# Predicted effects of sequence changes in a nanobody against nitrogen regulatory protein PII

The target was nitrogen regulatory protein PII, shown here as a sequence that may be one domain of it: MKLVKAVIRPEKLYDVMKALEKDGFKGITVMDVVGRGKEGGIQVGDKSYDELAKTLIMIAVEDKQVGKVVEIITKYANTGMFGDGKVFVCQLDEVWTIRTKKKELGVA

The starting binder was a nanobody, numbered sequentially from its first residue: QVQLQESGGGLVQAGGSLRLSCAVSGIISSINYAYWYRQAPGKQRELVAIILRSGRRIYADSAKGRFTISRDNTKNTVYLQMDNLKPEDTAVYYCNALVRSEFYWGQGTQVTVSS

Predicted starting complex, target first:
């Protein structure tokens, strides 16, 4: 199992979530975050504090699903401009469902 | 069930102002994100403004300096104050909100700016 963490522009959240749900990925967690990129030498115009605001989404997936999830996120979150964010793919050892107090055998 | 109802649209002369409201009903929790979009005839829907859970506000270039998004959590209502309106602002304006982990849309309200 993998935990996919994506830092995206807040304005892309709807399109990303809709596309993920269409392909059956429904267990999505969303958080407001503040991000600062390390784009040395990039062309960044005058920016308000609001351009640091990003949205973090988290989704647990099976290993073979990672490629599809990353493809969807990068497709629907992309503007081609600096500040589009990043997708992090993390190893996920265990998932426990609080309601049932049980360890999951998979993400489905 | 969560429902969104826009109001406050109408006909206004260029240079005028309107305040749109988006009343969110059927919720136990607060609104997470709220968005205003607009769609002119024959054009694609475009983002106008966002207010985040933190209260941070993000505007499209076309809206900066003229439009202000806000919300009143006690009334579960999102607002769009539109000042110095131009004929190119003529569109159907849609409210979109993230409540819990689901997005909901209103039916839209027509804004018409005459020259």
């Amino acid at each position: 199992m993998k935990l996919v963490k994506a830092v995206i522009r807040p304005e892309k959240l709807y399109d990303v979530m809709k596309a993920l749900e269409k392909d059956g990925f429904k267990g999505i967690t969303v958080m407001d975050v503040v991000g600062r990129g390390k784009e040395g030498g990039i062309q960044v115009g005058d920016k308000s504090y609001d351009e640091l605001a990003k949205t973090l989404i988290m989704i647990a997936v099976e290993d073979k699903q990672v490629g599809k999830v990353v493809e969807i996120i990068t497709k629907y979150a992309n503007t081609g401009m600096f500040g589009d964010g990043k997708v992090f793919v993390c190893q996920l050892d265990e998932v426990w469902t609080i309601r049932t107090k049980k360890k999951e055998l998979g993400v489905a | 069930q969560v429902q969104l109802q826009e109001s406050g649209g109408g006909l206004v002369q260029a240079g005028g102002s309107l305040r749109l409201s988006c009343a969110v009903s059927g919720i136990i929790s607060s609104i997470n994100y709220a968005y205003w979009y607009r769609q002119a005839p024959g054009k694609q829907r475009e983002l106008v403004a966002i207010i985040l859970r933190s209260g941070r506000r993000i505007y499209a270039d076309s809206a900066k300096g003229r439009f202000t998004i806000s919300r009143d959590n006690t009334k579960n209502t999102v607002y769009l104050q539109m000042d110095n309106l131009k004929p190119e602002d003529t569109a159907v304006y849609y409210c979109n909100a993230l409540v819990r982990s689901e997005f909901y849309w209103g039916q839209g309200t027509q804004v018409t700016v005459s020259s």

The effect of each sequence change was inferred from how a structure prediction model scored the interface, so structures and outcomes alike are computed, not measured.

## Round 1: F103V

F103V was expected to weaken binding relative to the starting design, which therefore remained the current lead. Phe103 lies in the binder's CDR3, where its ring packed against Leu13, Tyr14 and Met17 on a helix of the target. With valine in its place, the model gave no placement of the side chain that could be trusted. A likely reason is size: valine is smaller than phenylalanine and has no aromatic ring, so it would fill less of this greasy patch.

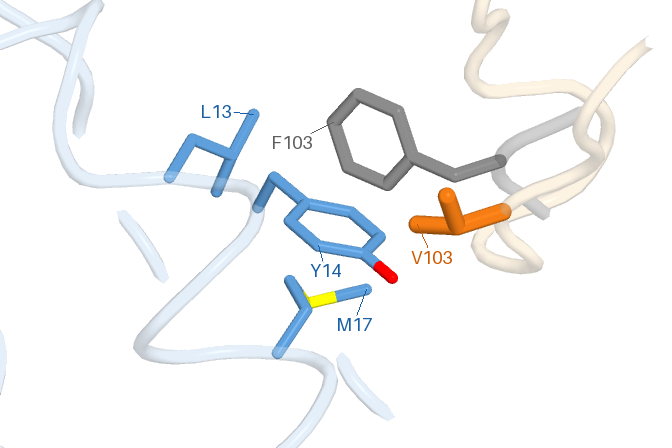
Close-up of F103V, with the old side chain in gray, the new one in orange and target residues Leu13, Tyr14 and Met17 in blue. In every panel, a dashed line is a polar contact in that particular model; some don't hold up in repeat predictions, and the text doesn't count them.

## Round 2: S54K

From what the model says, S54K likely had almost no effect on binding, and the current lead was kept without it. Ser54 is a CDR2 residue whose backbone hydrogen-bonded to Asp32, on a strand of the target. Lys54 of the binder made only slight contact with that aspartate, and the backbone bond was no longer seen. Attraction between the positive lysine and the negative aspartate may have offset the loss, though the contacts do not establish this.

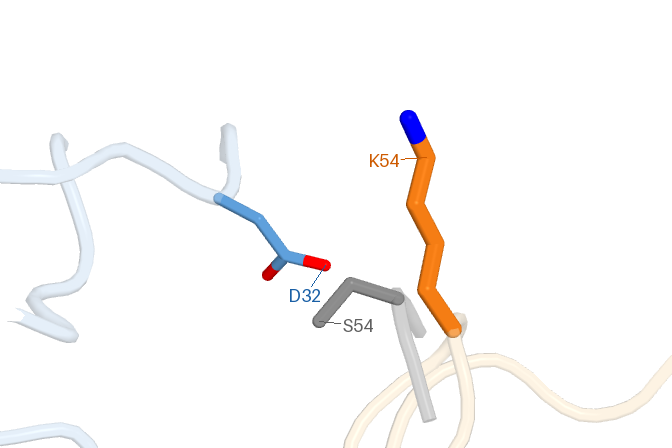
Close-up of S54K beside target residue Asp32.

## Round 3: S101M

Here is what S101M did to this binder in the model: it raised the predicted affinity, and the mutation was carried forward into a new current lead. Ser101, in CDR3, had made only light contact with the target's Met17 and Ile28. Met101 packed firmly against Met17 and against Val30 on a neighboring strand. The gain probably reflects hydrophobic surface, since methionine is longer and much less polar than serine and its new neighbors are themselves nonpolar.

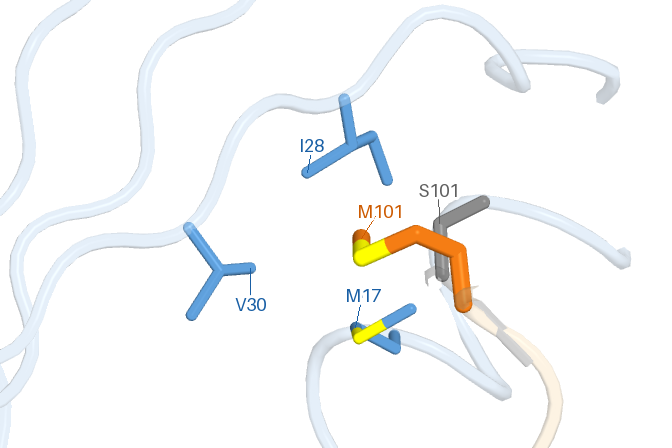
Close-up of S101M with target residues Met17, Ile28 and Val30.

## Round 4: Y35R, I50V and R56L

Binding was evaluated computationally for Y35R, I50V and R56L together, a combination that hurt predicted binding badly and was not kept. In the current lead, the side chain of Tyr35 (CDR1) hydrogen-bonded to the backbone of the target's Pro10, and Ile50 (CDR2) packed on Pro10 and Glu11. Arg56 (CDR2) had only loose contacts, with Val34, Asp50 and Ala53. None of the three replacements was placed reliably. Arginine at position 35 introduced a charge where an aromatic side chain had fitted, which may have contributed, but the round cannot divide the loss among its mutations.

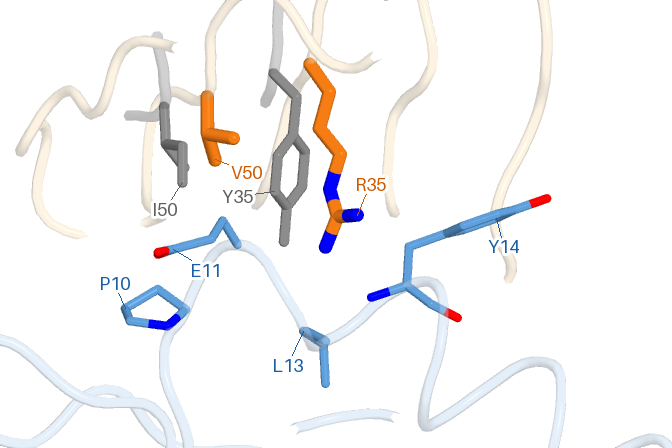
Close-up of Y35R and I50V with target residues Pro10, Glu11, Leu13 and Tyr14.

## Round 5: L52F and E102S

Our model suggested that L52F and E102S, made together, hindered recognition of the target, so the current lead stood. Leu52, in CDR2, packed on the target's Pro10 and Asp32. Phe52 kept both contacts and added Ala53. In CDR3, Glu102 had sat near Glu21 of the target, a pairing of like charges, whereas Ser102 had no lasting contact. Elsewhere in CDR2, the backbone hydrogen bonds from Arg53 and Ser54 to Asp32 disappeared, as did the packing of Ser54 on that residue. The bulkier phenylalanine may have disturbed its neighbors, but the two mutations were not separated.

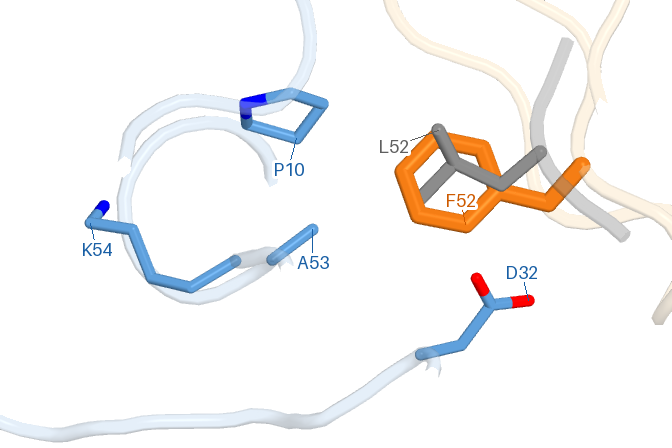
Close-up of L52F with target residues Pro10, Asp32, Ala53 and Lys54.

## Round 6: M101Y

Carrying M101Y, the binder was, in relation to the current lead, predicted to be impaired in binding, and Met101 was retained. That methionine had packed on the target's Met17 and Val30. Tyr101 lost both contacts and merely grazed Glu21. Glu102 of the binder also moved out of range of Glu21, which removed a like-charge pairing but evidently did not compensate. Tyrosine is bulkier, stiffer and more polar than methionine, which may be why it did not settle into the same nonpolar site.

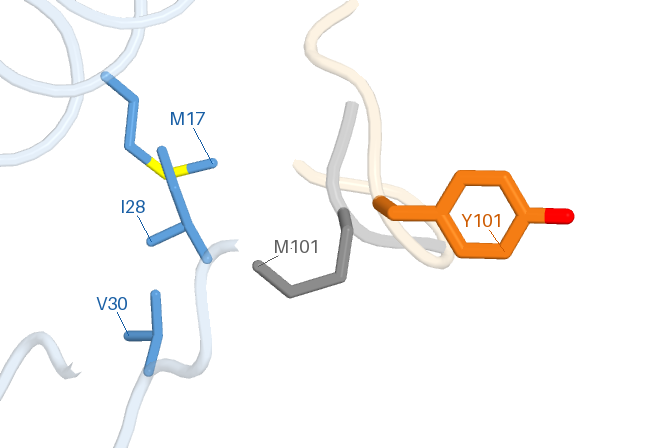
Close-up of M101Y with target residues Met17, Ile28 and Val30.

## Round 7: L52D and F103Y

Together, L52D and F103Y were expected to weaken binding severely, and neither was adopted. Leu52 had packed on Pro10 and Asp32 of the target, while Phe103 had covered Leu13, Tyr14 and Met17. Neither new side chain received a dependable position. Aspartate at 52 would bring a negative charge toward the target's own Asp32, a plausible source of repulsion. How much the added hydroxyl of Tyr103 mattered cannot be told from this pairing.

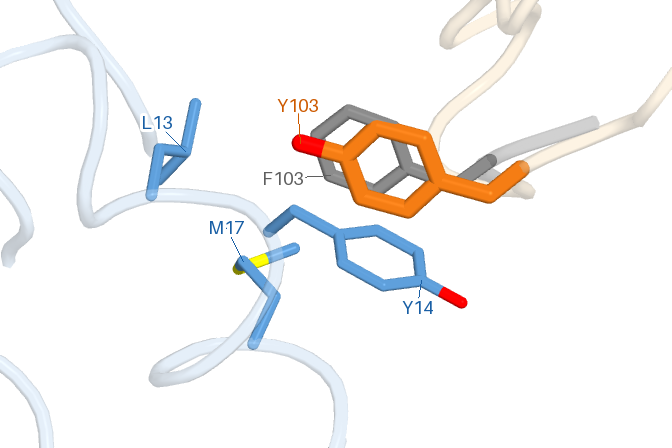
Close-up of F103Y with target residues Leu13, Tyr14 and Met17.

## Round 8: L52F and N96H

From what the model says, L52F combined with N96H likely diminished binding by a wide margin, leaving the current lead in place. Leu52 again supplied the packing on the target's Pro10 and Asp32. Asn96, in CDR3, had only brushed against Tyr14. Neither Phe52 nor His96 was positioned with confidence. The contacts do not explain why the loss was so large, and with both positions altered at once, it cannot be assigned to either.

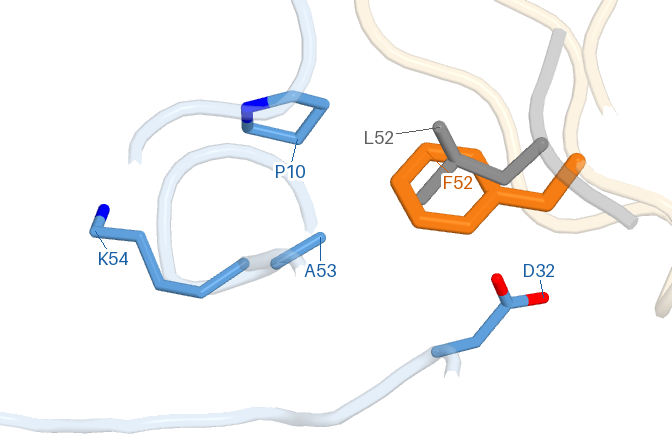
Close-up of L52F with target residues Pro10, Asp32, Ala53 and Lys54.

## Round 9: E102N

Here is what E102N did to this binder in the model: it kept the predicted affinity about the same, and Glu102 stayed in the current lead. This CDR3 glutamate sat close to Glu21 on the target's helix, two negative charges near each other. Asn102 removed the charge but formed no steady contact of its own. Any relief of repulsion was probably small, since it did not show in the outcome.

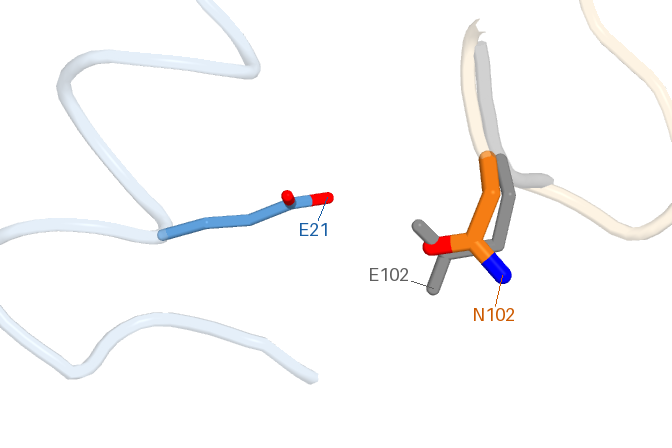
Close-up of E102N beside target residue Glu21.

## Round 10: L52M

Binding was evaluated computationally for L52M, which helped predicted binding and was carried into the current lead. Leu52 had packed on the target's Pro10 and Asp32. Met52 kept both and also packed on Ala53, on a strand of the target. The likely advantage is a longer, flexible, nonpolar side chain that covers more surface. Phe52 had also reached Ala53 in Round 5, but there the neighboring CDR2 hydrogen bonds were lost, so that extra contact was not sufficient by itself.

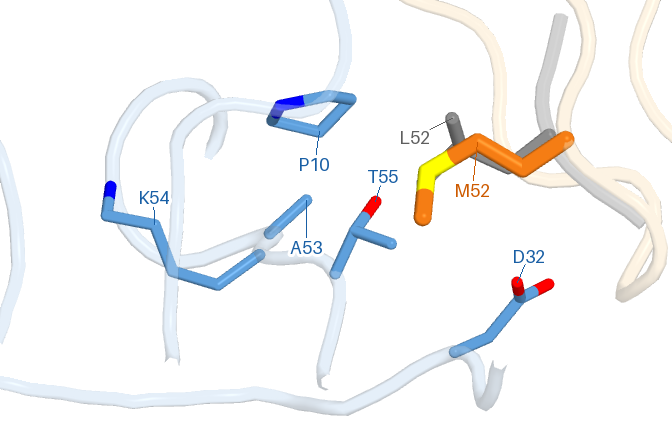
Close-up of L52M with target residues Pro10, Asp32, Ala53, Lys54 and Thr55.

## Round 11: R53S, G55D and I58K

Our model suggested that R53S, G55D and I58K, introduced together in CDR2, enhanced recognition of the target, and all three entered the current lead. Ser53 preserved the backbone hydrogen bond that Arg53 had made to the target's Asp32. Position 55 had no steady contact before or after. Ile58 had packed on Pro10; Lys58 kept that packing and formed a salt bridge with Glu11, although it also lay near the like-charged Lys54 of the target. Beyond the mutated sites, the backbone of Arg57 gained a hydrogen bond to Asp50, and Lys64 a salt bridge with Glu51. The new opposite-charge pairs may account for part of the gain, but the mutations were not tested singly.

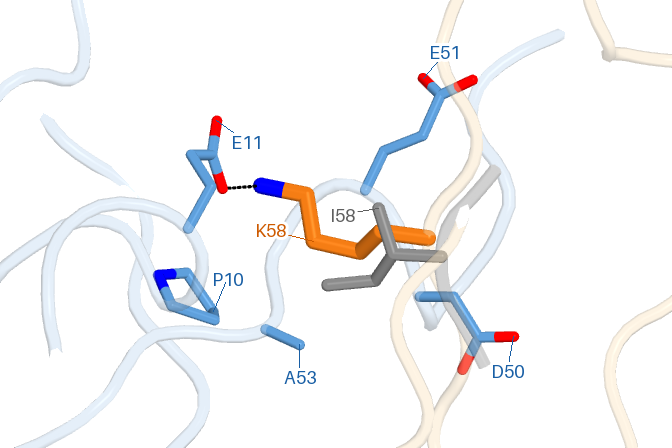
Close-up of I58K with target residues Pro10, Glu11, Asp50, Glu51 and Ala53.

## Round 12: S53N, K58A and F103I

Carrying S53N, K58A and F103I, the binder was, in relation to the current lead, predicted to be greatly impaired in binding, and none was retained. Ser53 had offered its backbone to Asp32, Lys58 had paired with Glu11 while packing on Pro10, and Phe103 had covered Leu13, Tyr14 and Met17, all on the target. The model was unsure where each replacement would sit. Alanine cannot form a salt bridge and isoleucine has no aromatic ring, so either change could have contributed; their shares remain unknown.

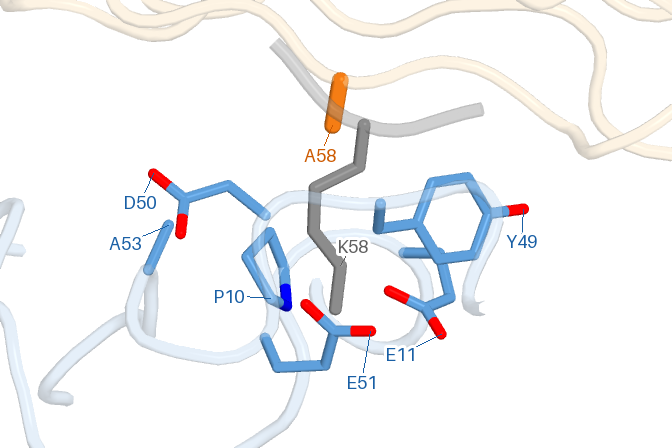
Close-up of K58A with target residues Pro10, Glu11, Tyr49, Asp50, Glu51 and Ala53.

## Round 13: Y33K

Y33K was expected to weaken binding greatly, and Tyr33 was kept. This CDR1 tyrosine packed on the target's Leu13, Val30 and Asp32 and hydrogen-bonded to Asp32 and Thr55. Lys33 still packed on Leu13 and formed a salt bridge with Asp32, and Ser53 of the binder gained a hydrogen bond to that aspartate. Against this, the other contacts of Tyr33 were gone, along with the packing of Arg56 on Ala53 and of Lys58 on Pro10. A favorable charge pair apparently could not replace the tyrosine's combination of aromatic packing and hydrogen bonding.

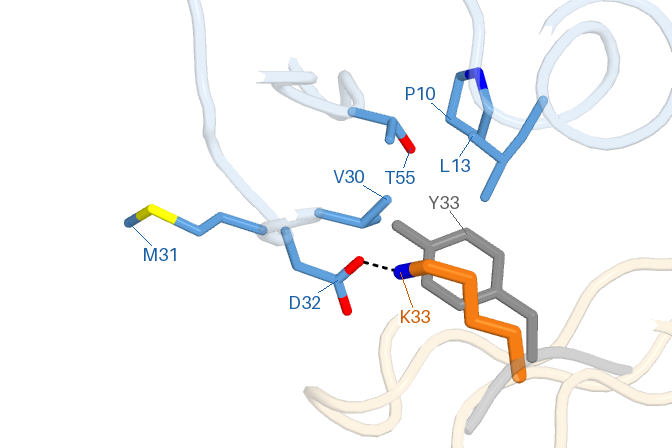
Close-up of Y33K with target residues Pro10, Leu13, Val30, Met31, Asp32 and Thr55.

## Round 14: A34G and R56V

From what the model says, A34G and R56V together likely enhanced binding, and both were carried into the current lead. Position 34, in CDR1, had no steady contact with the target as either alanine or glycine. Arg56, in CDR2, had hydrogen-bonded to Tyr49 and packed on Tyr49 and Ala53, whereas Val56 kept only a faint contact with Ala53. The Arg57 backbone bond to Asp50 and the Lys64 salt bridge with Glu51 also vanished. The listed contacts thus became fewer while the prediction improved; they do not explain the gain.

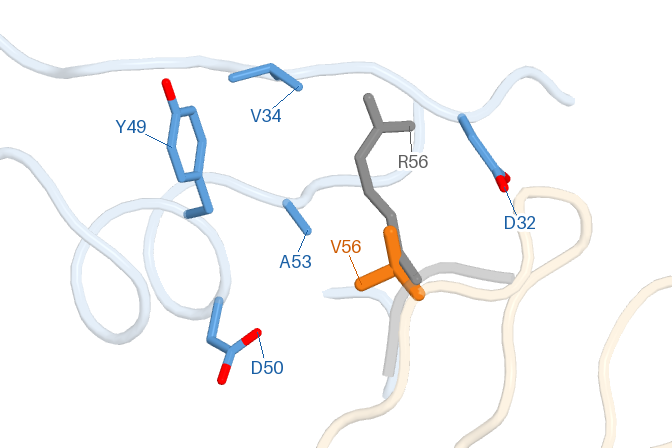
Close-up of R56V with target residues Asp32, Val34, Tyr49, Asp50 and Ala53.

## Round 15: Y33V and F103D

Here is what Y33V and F103D did to this binder in the model: they lowered the predicted affinity sharply, and the current lead was unchanged. Tyr33 had packed on Leu13 and Asp32 of the target and hydrogen-bonded to Asp32 and Thr55; Phe103 had packed on Leu13, Tyr14 and Met17. No reliable position emerged for either new residue. Valine's side chain cannot hydrogen-bond, and aspartate would place a charge against a largely nonpolar patch. Both are plausible causes, but they were not disentangled.

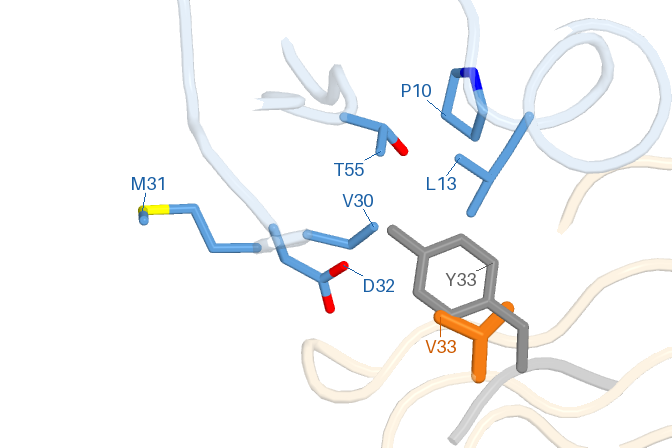
Close-up of Y33V with target residues Pro10, Leu13, Val30, Met31, Asp32 and Thr55.

## Round 16: Y33E

Binding was evaluated computationally for Y33E, which hurt predicted binding severely, so Tyr33 again stayed. The tyrosine's packing on the target's Leu13 and Asp32, and its hydrogen bonds to Asp32 and Thr55, had no dependable counterpart once glutamate was modelled. Repulsion between Glu33 and Asp32 may have added to the loss, but it cannot be the whole account of this position, because the oppositely charged Lys33 also fared far worse. What both variants lacked was the tyrosine's aromatic ring.

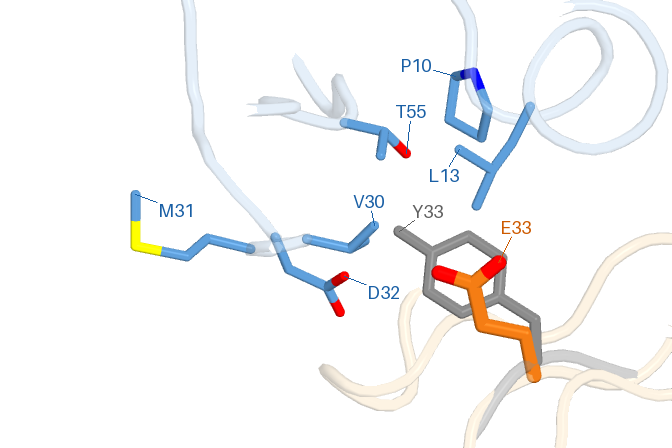
Close-up of Y33E, with the variant laid onto the earlier design's pose, and target residues Pro10, Leu13, Val30, Met31, Asp32 and Thr55.

## Round 17: M52L, S53T and K58I

Our model suggested that M52L, S53T and K58I, all in CDR2, jointly hindered recognition of the target, and the current lead was left as it was. Leu52 packed on Pro10 and Asp32 but no longer on Ala53. Thr53 maintained the backbone hydrogen bond to Asp32. Ile58 still packed on Pro10 but gave up the salt bridge with Glu11, while also ending the like-charge proximity to the target's Lys54. Less packing and a lost charge pair are together a reasonable explanation, though their separate weights are unknown.

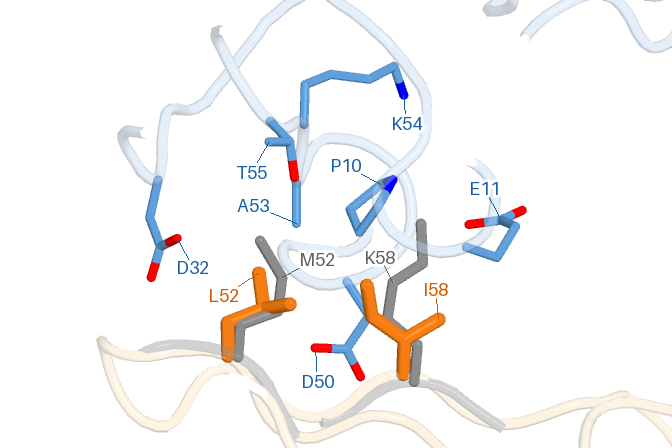
Close-up of M52L and K58I with target residues Pro10, Glu11, Asp32, Asp50, Ala53, Lys54 and Thr55.

## Final design

The best design overall was the lead established in Round 14, which carries A34G, L52M, R53S, G55D, R56V, I58K and S101M. It was predicted to bind far better than the starting design, with a confidently modelled interface. Whether it binds in reality is unknown.

The final binder sequence was: QVQLQESGGGLVQAGGSLRLSCAVSGIISSINYGYWYRQAPGKQRELVAIIMSSDVRKYADSAKGRFTISRDNTKNTVYLQMDNLKPEDTAVYYCNALVRMEFYWGQGTQVTVSS

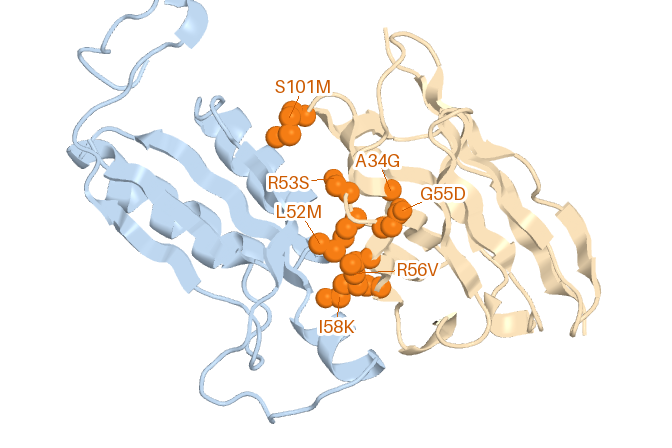
The whole final complex, with the target in pale blue, the binder in pale orange and the side chains that differ from the start shown as orange spheres.

## What this target wants from a binder

The predictions favor a largely nonpolar, partly aromatic surface with a few well-placed polar contacts. Position 33 carried the clearest requirement: tyrosine, which both packs and hydrogen-bonds near the target's Asp32. Lysine and glutamate each failed there alone, and valine failed in combination. At position 103, phenylalanine suited the patch formed by Leu13, Tyr14 and Met17. Valine alone was worse, while tyrosine, isoleucine and aspartate appeared only in losing combinations.

Flexible, nonpolar methionine was favored at 101, over serine and tyrosine, and at 52, over leucine. Phenylalanine and aspartate at 52 were tried only alongside other changes, all unsuccessfully. Lysine at 58 can pair with the target's Glu11 while packing on Pro10, and combinations that removed it did worse, but its own contribution was never isolated. Tyr35 and Ile50 also appear worth keeping, on the weaker evidence of one joint replacement.

Some positions were more forgiving. The backbone bond from position 53 to Asp32 survived with arginine, serine or threonine. S54K and E102N changed little, and Arg56 could be replaced by valine, at least together with A34G. The predictions advise against trading Tyr33 for a charged side chain and against shrinking Phe103. They also caution against judging a mutation by its number of contacts alone, since one improvement came as contacts were lost.